# Designing a nanobody against thymidylate synthase

How do you grip a surface where acidic and basic side chains lie among aromatic rings and polar amides? This largely helical site on thymidylate synthase from Bacilli poses that problem: a side chain that suits one neighbour may repel the next.

Target sequence: MDIVEEALCFGWVDGLHKSSDETGLAQRLTPRKENSNWTELNKERARRLIKLGLMTDEGQKVLPDLSPKSFKIIKPVKRALKRDPKVWDNFNQFPDLYQRVRVDGVQSRLKFSKPQSYKHRLHKLVKKTRANEMYGGWCDNGRLLHY

Starting nanobody (VHH): EVQLLESGGGEVQPGGSLRLSCAASGFISRFVRMSWYRQAPGKQREWVSTILPNGNTNYAESVKGRFTISRDNAKNTLYLQMSSLRAEDTAVYYCAAKKNNDDYVGLRSGDGGYYWGQGTLVTVKP

Structure prediction before any mutation:
Amino acid sequence: MDIVEEALCFGWVDGLHKSSDETGLAQRLTPRKENSNWTELNKERARRLIKLGLMTDEGQKVLPDLSPKSFKIIKPVKRALKRDPKVWDNFNQFPDLYQRVRVDGVQSRLKFSKPQSYKHRLHKLVKKTRANEMYGGWCDNGRLLHY
Amino acid sequence: EVQLLESGGGEVQPGGSLRLSCAASGFISRFVRMSWYRQAPGKQREWVSTILPNGNTNYAESVKGRFTISRDNAKNTLYLQMSSLRAEDTAVYYCAAKKNNDDYVGLRSGDGGYYWGQGTLVTVKP
């Protein structure tokens, strides 16, 4: 179990402190605040820990909405993926988790008022998808694919 | 709403062939992908093959070179041509279609992102 999975298991999330090996571990072990911004990747880590019976009572208390409705694609992102049928077909052959993690990585930039980063990430997603290439971390070395 | 119905299962000798069909009650062009899965007794359901709207196909390693997935949009039917069948291919075979959804991407199969057939049994004699 890596450090991020342990933090989710005990209800700990990224903290407010500057990151380092020791500081990053302490930040991840800090109890999660209510209404924390859960990424789609961290939601999947939580789903895995629950299924494996590794989620503690403390972790259970701070879980976000894990239902399918908790993550929607916004129209501008979906439109950009659908504009070129080759992109849309390639995107739909990628694993379901990859689809959620990458779209979340793009859309979060608008949620945090980072429109330049949003545009850059959307362009990269479309370009890589056109090339039939996945990118970035999305599956925790395969642990999130089969559990 | 959409119904998938598999057919073509049965008993076959090792080395034999079968063709499975999956008839859809609606237009298959509305799906973002269609797949075959199988489940042997006492095992979890496993992915077999997928076909995309553009005709691209992918196969599980265990069936690559022996199975061919295809579709006929005019007949709203998905096919699985199986050849060189082995005892380990014995399973219930399921057709699955992933929905095109306006509000979501990457819906998991267990979250209502897929339509499923009832399955057809394939038995390869020992």
């Amino acid at each position: 179990m890596d450090i991020v999975e342990e933090a989710l298991c005990f209800g700990w999330v990224d903290g407010l402190h500057k990151s380092s090996d020791e500081t990053g571990l302490a930040q991840r072990l800090t109890p999660r605040k209510e209404n924390s911004n859960w990424t789609e990747l961290n939601k999947e880590r939580a789903r895995r820990l629950i299924k494996l019976g590794l989620m503690t009572d403390e972790g259970q208390k701070v879980l976000p909405d894990l239902s399918p409705k908790s993550f929607k694609i916004i129209k501008p992102v979906k439109r950009a993926l659908k504009r070129d049928p080759k992109v849309w077909d390639n995107f739909n052959q990628f694993p379901d988790l990859y689809q959620r993690v990458r779209v979340d990585g793009v859309q979060s930039r608008l949620k945090f008022s980072k429109p330049q980063s949003y545009k850059h990430r959307l362009h990269k997603l479309v370009k890589k998808t056109r090339a039939n290439e996945m990118y970035g971390g999305w599956c925790d070395n395969g642990r999130l694919l089969h559990y | 709403e959409v119904q998938l119905l598999e057919s073509g299962g049965g008993e076959v000798q090792p080395g034999g062939s079968l063709r499975l069909s999956c008839a859809a009650s609606g237009f298959i062009s509305r799906f973002v992908r269609m797949s075959w899965y199988r489940q042997a007794p006492g095992k979890q359901r496993e992915w077999v093959s997928t076909i995309l709207p553009n005709g691209n196909t992918n196969y599980a390693e265990s069936v690559k070179g022996r199975f061919t997935i295809s579709r006929d949009n005019a007949k709203n039917t998905l096919y699985l041509q199986m050849s060189s069948l082995r005892a380990e291919d014995t399973a219930v075979y399921y057709c699955a279609a992933k929905k095109n959804n306006d509000d979501y991407v990457g819906l998991r199969s267990g979250d209502g992102g897929y339509y499923w057939g009832q399955g057809t049994l394939v038995t390869v004699k020992p």

All structures and outcomes here come from computation, not experiment. Residues are numbered sequentially along each chain, without an antibody numbering scheme. Every substitution is in the binder, and each mutant is built on and compared with the best design so far.

## 1. D111M

Q: Would you expect D111M to help the binder engage the target?

A: No, it is predicted to hinder engagement severely. In CDR3, Asp111 rests against target Pro68. With the longer, uncharged methionine, the binder cannot be placed reliably, so contacts do not reveal the cause. The starting design stays.

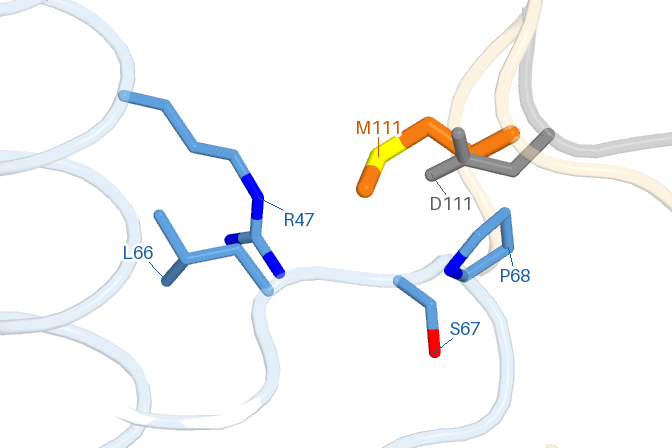
D111M near target Arg47 and Pro68, with the old side chain gray, the new one orange and target residues blue. In every panel, a dashed line is a polar contact in that particular model; the text goes by what most predictions agree on, which may be fewer bonds.

## 2. D103Y/Y104W/D111L

Q: Can you tell me whether D103Y/Y104W/D111L damages the interface?

A: Yes, predicted binding suffers greatly. Originally, CDR3 Asp103 forms a backbone hydrogen bond with target Ile73, Tyr104 lies against target Lys69, Phe71 and Lys72, and Asp111 meets target Pro68. The bulkier, less acidic mutant has no dependable binding arrangement and is dropped. No single substitution can be blamed.

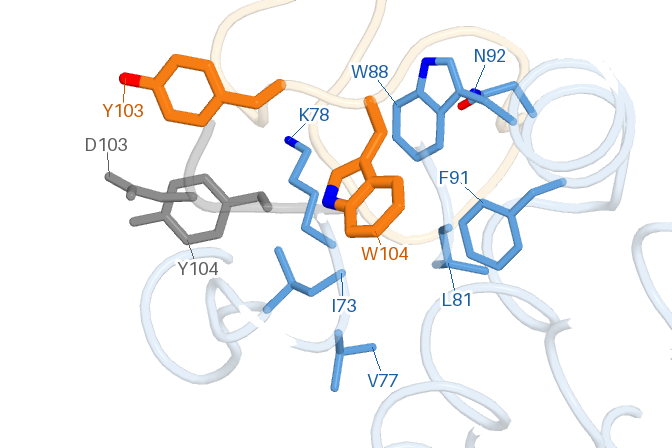
D103Y and Y104W overlaid on the earlier pose, with target Ile73, Lys78 and Trp88.

## 3. Y104D

Q: Does Y104D weaken the interaction?

A: Yes, the modelled interaction weakens sharply. Aspartate removes the CDR3 ring that lies along target Lys69, Phe71 and Lys72, and the binder's position becomes uncertain. A negative charge seems a poor replacement for that broad surface, even near lysines. Tyr104 stays.

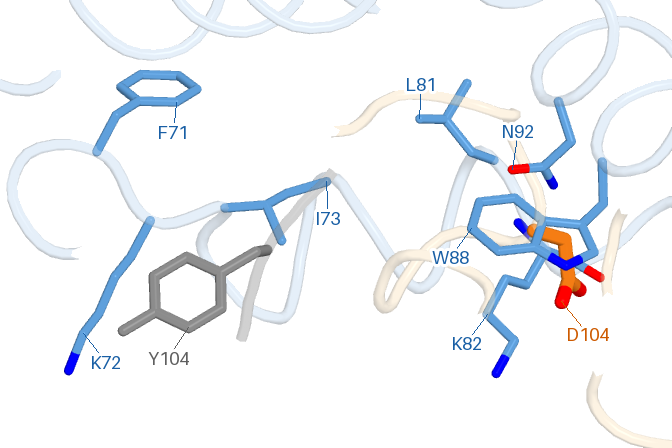
Y104D overlaid on the earlier pose, with target Phe71, Lys72 and Ile73.

## 4. N58S/D102G/G106I

Q: Does the N58S/D102G/G106I mutant gain or lose affinity?

A: It loses much of its predicted affinity and is set aside. Asn58 in CDR2 has no lasting target contact. In CDR3, the Asp102 backbone hydrogen-bonds to target Lys78, and the Gly106 backbone to target Gln99 and Arg100. Isoleucine might crowd that close approach, but the mutant's placement is unreliable and the substitutions are not tested separately.

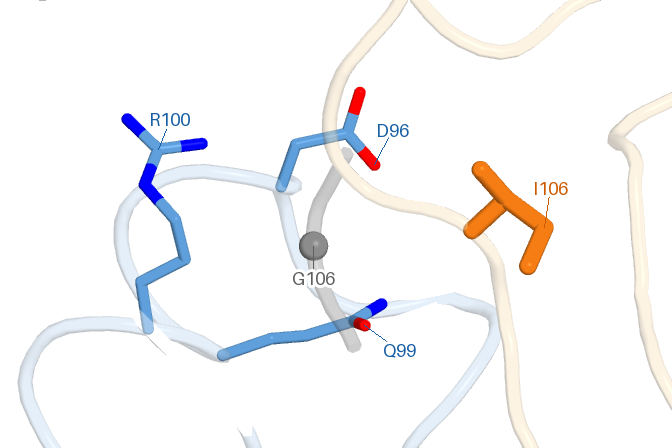
G106I overlaid on the earlier pose, with target Asp96, Gln99 and Arg100.

## 5. N100V/S109P/G112E

Q: Would you expect N100V/S109P/G112E to help engagement?

A: Yes, it is predicted to help, and all three CDR3 substitutions carry forward. Where Asn100 only grazes target Trp88, Val100 nestles against Trp88 and Asn92, plausibly because a nonpolar side chain suits the indole ring. Glu112 forms a salt bridge with target Lys69, which glycine cannot do. Pro109, like serine, only brushes target Asp96.

The binder also shifts. Its Trp47 meets target His146, its Asp102 pairs with target Lys82, and its Pro53 takes over from Leu52 against target Gln93. The credit belongs to the set.

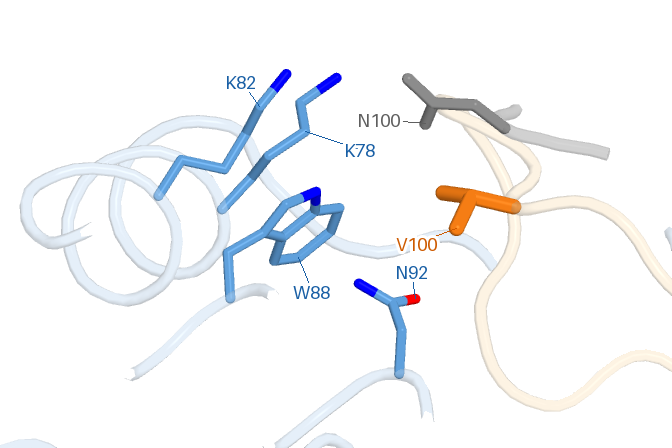
N100V with target Lys78, Lys82, Trp88 and Asn92.

## 6. P53R

Q: Can you tell me whether P53R damages the interface?

A: No, predicted binding benefits greatly, and Arg53 carries forward. In CDR2, Pro53 simply leans on target Gln93. Arginine reaches target Asp89 for a salt bridge, while its backbone hydrogen-bonds to Gln93. Charge pairing and release from proline's backbone constraints may both contribute. The binder's Asn54 also gains a backbone hydrogen bond to Gln93, and its Arg108 bonds to target Tyr147.

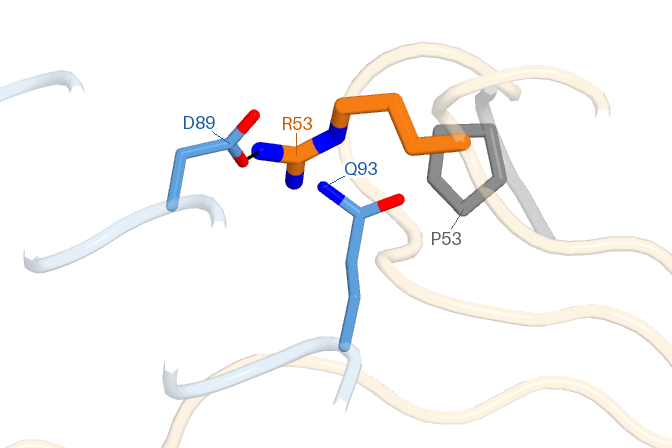
P53R with target Asp89 and Gln93.

## 7. L52W

Q: Does L52W weaken the interaction?

A: Yes, the computed interaction is far weaker, so Leu52 stays. This CDR2 leucine hardly reaches target Gln93, whereas tryptophan presses against it and hydrogen-bonds to its backbone. However, Arg33 in CDR1 loses its hydrogen bond to the backbone of target Phe94. The large ring may disturb its neighbours' fit.

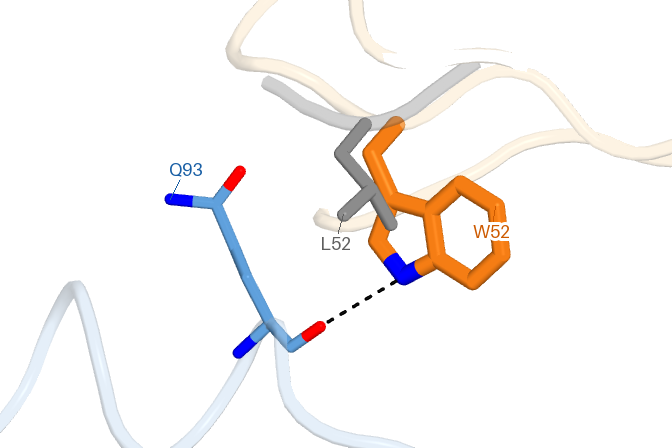
L52W with target Gln93.

## 8. L107V/R108L/P109G

Q: Does the L107V/R108L/P109G mutant gain or lose affinity?

A: Neither; predicted affinity is roughly conserved, and the mutant is not adopted. In CDR3, Arg108 pairs with target Glu44 and bonds to Tyr147, but sits close to the target's positive Arg47 and Arg100. Leucine gives up both attraction and repulsion, which may cancel, and rests on Arg47 and Pro68. Val107 makes firmer contact with target Pro68, while Gly109 has no steady partner.

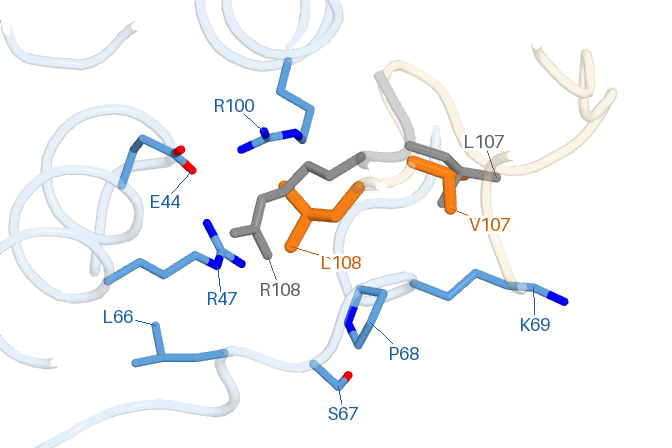
L107V and R108L with target Glu44, Arg47, Pro68 and Arg100.

## 9. V100H

Q: Would you expect V100H to help engagement?

A: No, it is predicted to hinder engagement strongly. Histidine at this CDR3 position keeps valine's contact with target Asn92 but loses Trp88. The more polar ring probably fits here less well than a compact, branched hydrocarbon. Val100 stays.

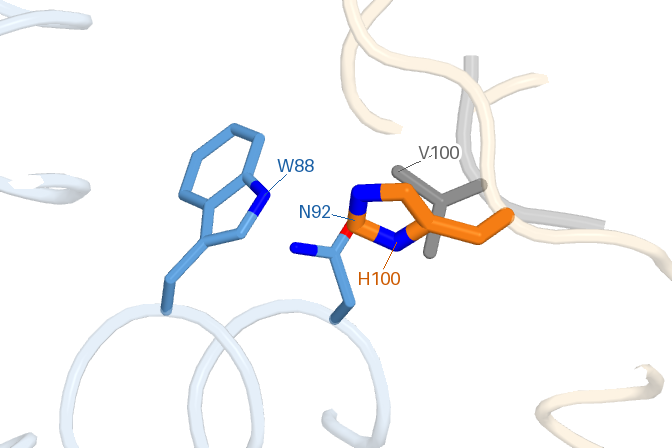
V100H with target Trp88 and Asn92.

## 10. Y104D

Q: Can you tell me whether Y104D damages the interface of the best design so far?

A: Yes, predicted binding suffers, and Tyr104 again stays. Aspartate forms a salt bridge with target Lys72 but gives up tyrosine's contact with Lys69. The binder's Asp103 also loses its backbone bond to target Ile73, and its Val105 parts from target Val103. This suggests that the ring helps seat the surrounding loop.

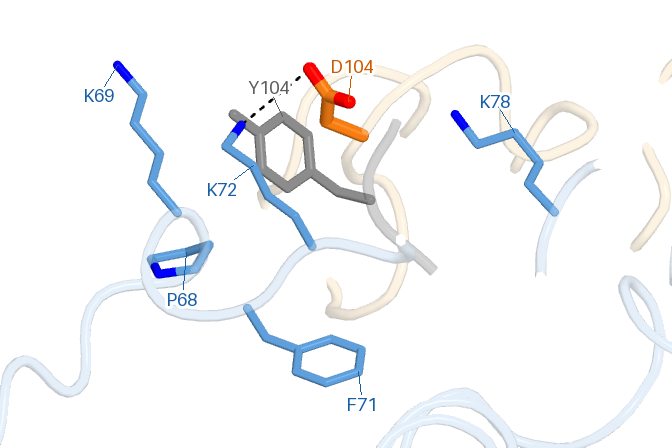
Y104D with target Lys69, Phe71 and Lys72.

## 11. N54D/N56G/Y104G

Q: Does N54D/N56G/Y104G weaken the interaction?

A: Yes, the modelled interaction is much weaker, and the mutant is dropped. In CDR2, Asp54 keeps asparagine's contacts with target Gln93, and position 56 has no steady partner either way. Gly104 loses target Lys69 and Lys72, while neighbouring Asp103 loses its bonds to target Ile73 and Lys78. Ring removal is the likeliest cause, though it is not isolated here.

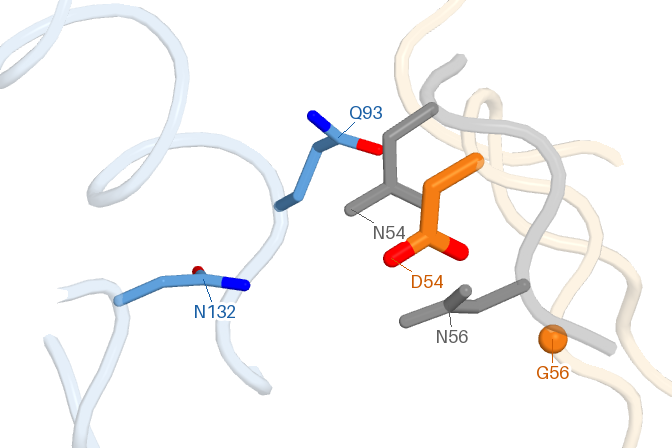
N54D and N56G with target Gln93 and Asn132.

## 12. L107D

Q: Does the L107D mutant gain or lose affinity?

A: Neither; computed affinity is about the same, so Leu107 stays. This CDR3 leucine only skims target Pro68 and Asp96. Aspartate hydrogen-bonds to target Ser70 and the loop gains contacts with target Phe71, but the binder's Arg108 loses target Tyr147. These changes may offset each other.

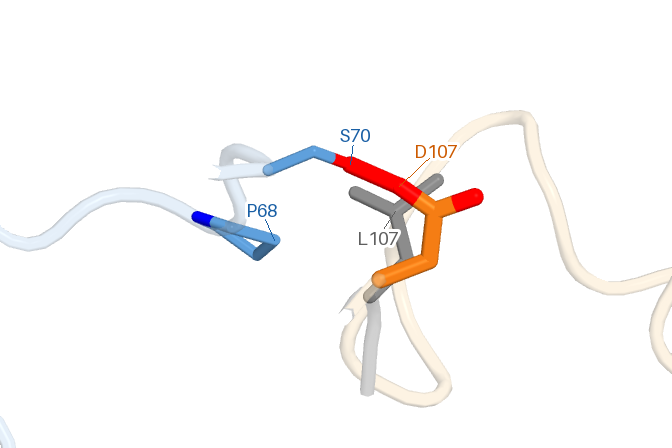
L107D with target Pro68 and Ser70.

## 13. V100Y

Q: Would you expect V100Y to help engagement?

A: No, it is expected to hinder engagement, and Val100 is retained. Tyrosine keeps target Asn92 and adds a hydrogen bond to target Asp89, yet loses Trp88, as histidine does. The new polar bond apparently cannot make up for valine's fit.

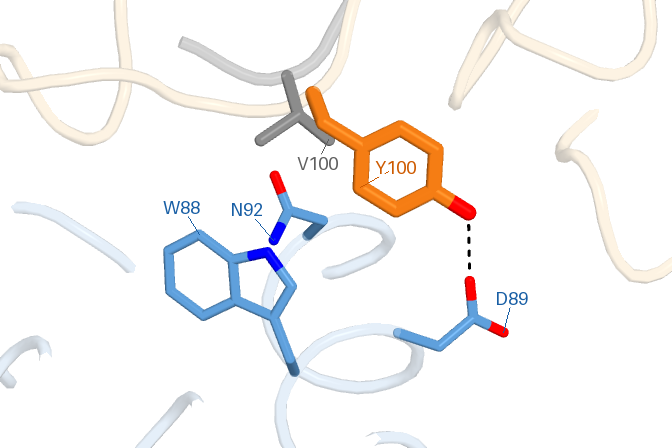
V100Y with target Trp88, Asp89 and Asn92.

## 14. L52H/V100Y/R108W

Q: Can you tell me whether L52H/V100Y/R108W damages the interface?

A: Yes, predicted binding suffers badly, and none of these substitutions is kept. His52 stays at the fringe of target Gln93, while Tyr100 here contacts both target Trp88 and Asn92. Trp108 loses arginine's bonds to target Glu44 and Tyr147 and makes only glancing contacts. The binder's Tyr114 also loses its bond to target Asp96. Blame cannot be apportioned, but reaching Trp88 is evidently not enough.

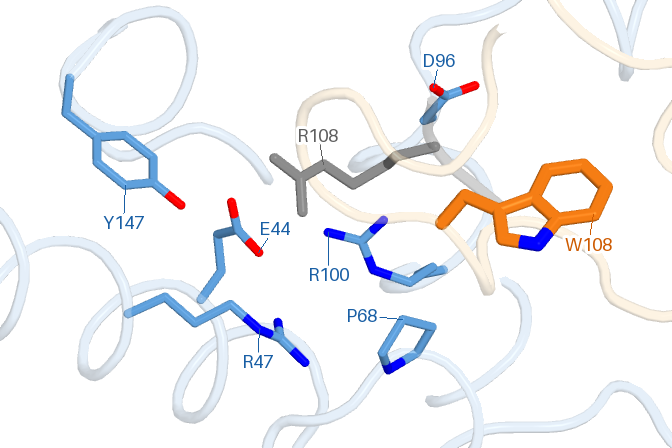
R108W with target Glu44, Arg47, Arg100 and Tyr147.

## 15. K98V

Q: Does K98V weaken the interaction?

A: Yes, it weakens the predicted interaction, so Lys98 stays. This CDR3 lysine forms a salt bridge with target Asp96, whereas short, neutral valine makes no stable target contact. The lost charge pair probably outweighs the contacts gained elsewhere.

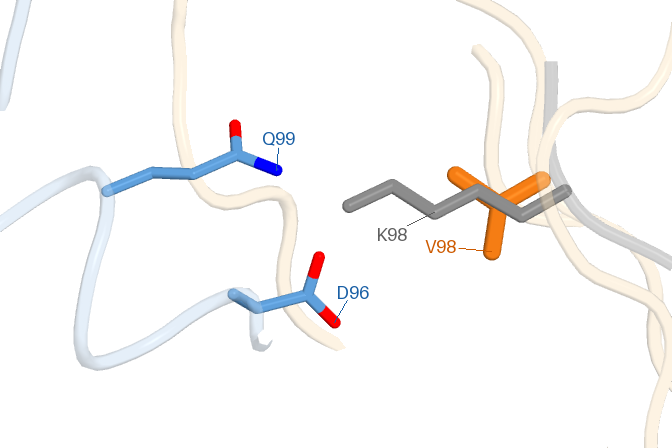
K98V with target Asp96 and Gln99.

## The best design overall

Mutant 6 ranks highest. It carries P53R/N100V/S109P/G112E, has a confidently modelled interface and is predicted to bind far better than the start.

Final sequence: EVQLLESGGGEVQPGGSLRLSCAASGFISRFVRMSWYRQAPGKQREWVSTILRNGNTNYAESVKGRFTISRDNAKNTLYLQMSSLRAEDTAVYYCAAKKVNDDYVGLRPGDEGYYWGQGTLVTVKP

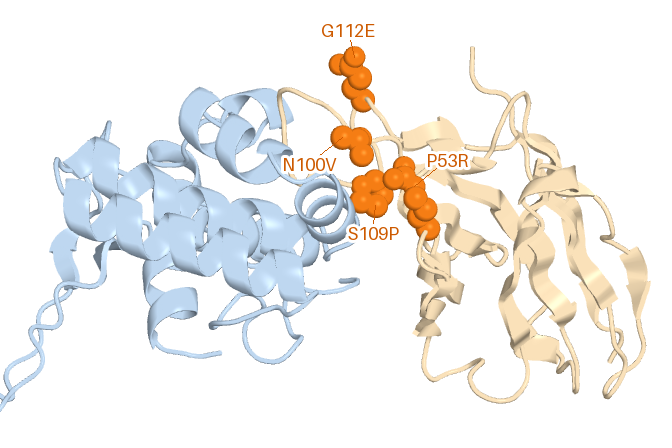
The final complex, with the target pale blue, the binder pale orange and side chains that differ from the start as orange spheres.

## What this target wants

The predictions favor positive binder side chains facing the target's aspartates: Arg53 at Asp89, and Lys98, alongside the unvaried Arg33, at Asp96. They also favor compact, nonpolar Val100 against target Trp88 and Asn92, and aromatic Tyr104 along target Lys69 and Lys72.

In the final model, the binder's acidic Asp102 and Asp103 meet target Lys78, its Val105 sits among target Ile73, Phe91 and Val103, and its Gly106 backbone bonds to target Gln99 and Arg100. None of these is varied alone, so their requirements are less certain. Binder positions 107 to 109 tolerate some change.

The predictions argue against tryptophan at binder position 52, histidine or tyrosine at 100, and methionine at 111, and against removing the charge at 98 or the ring at 104.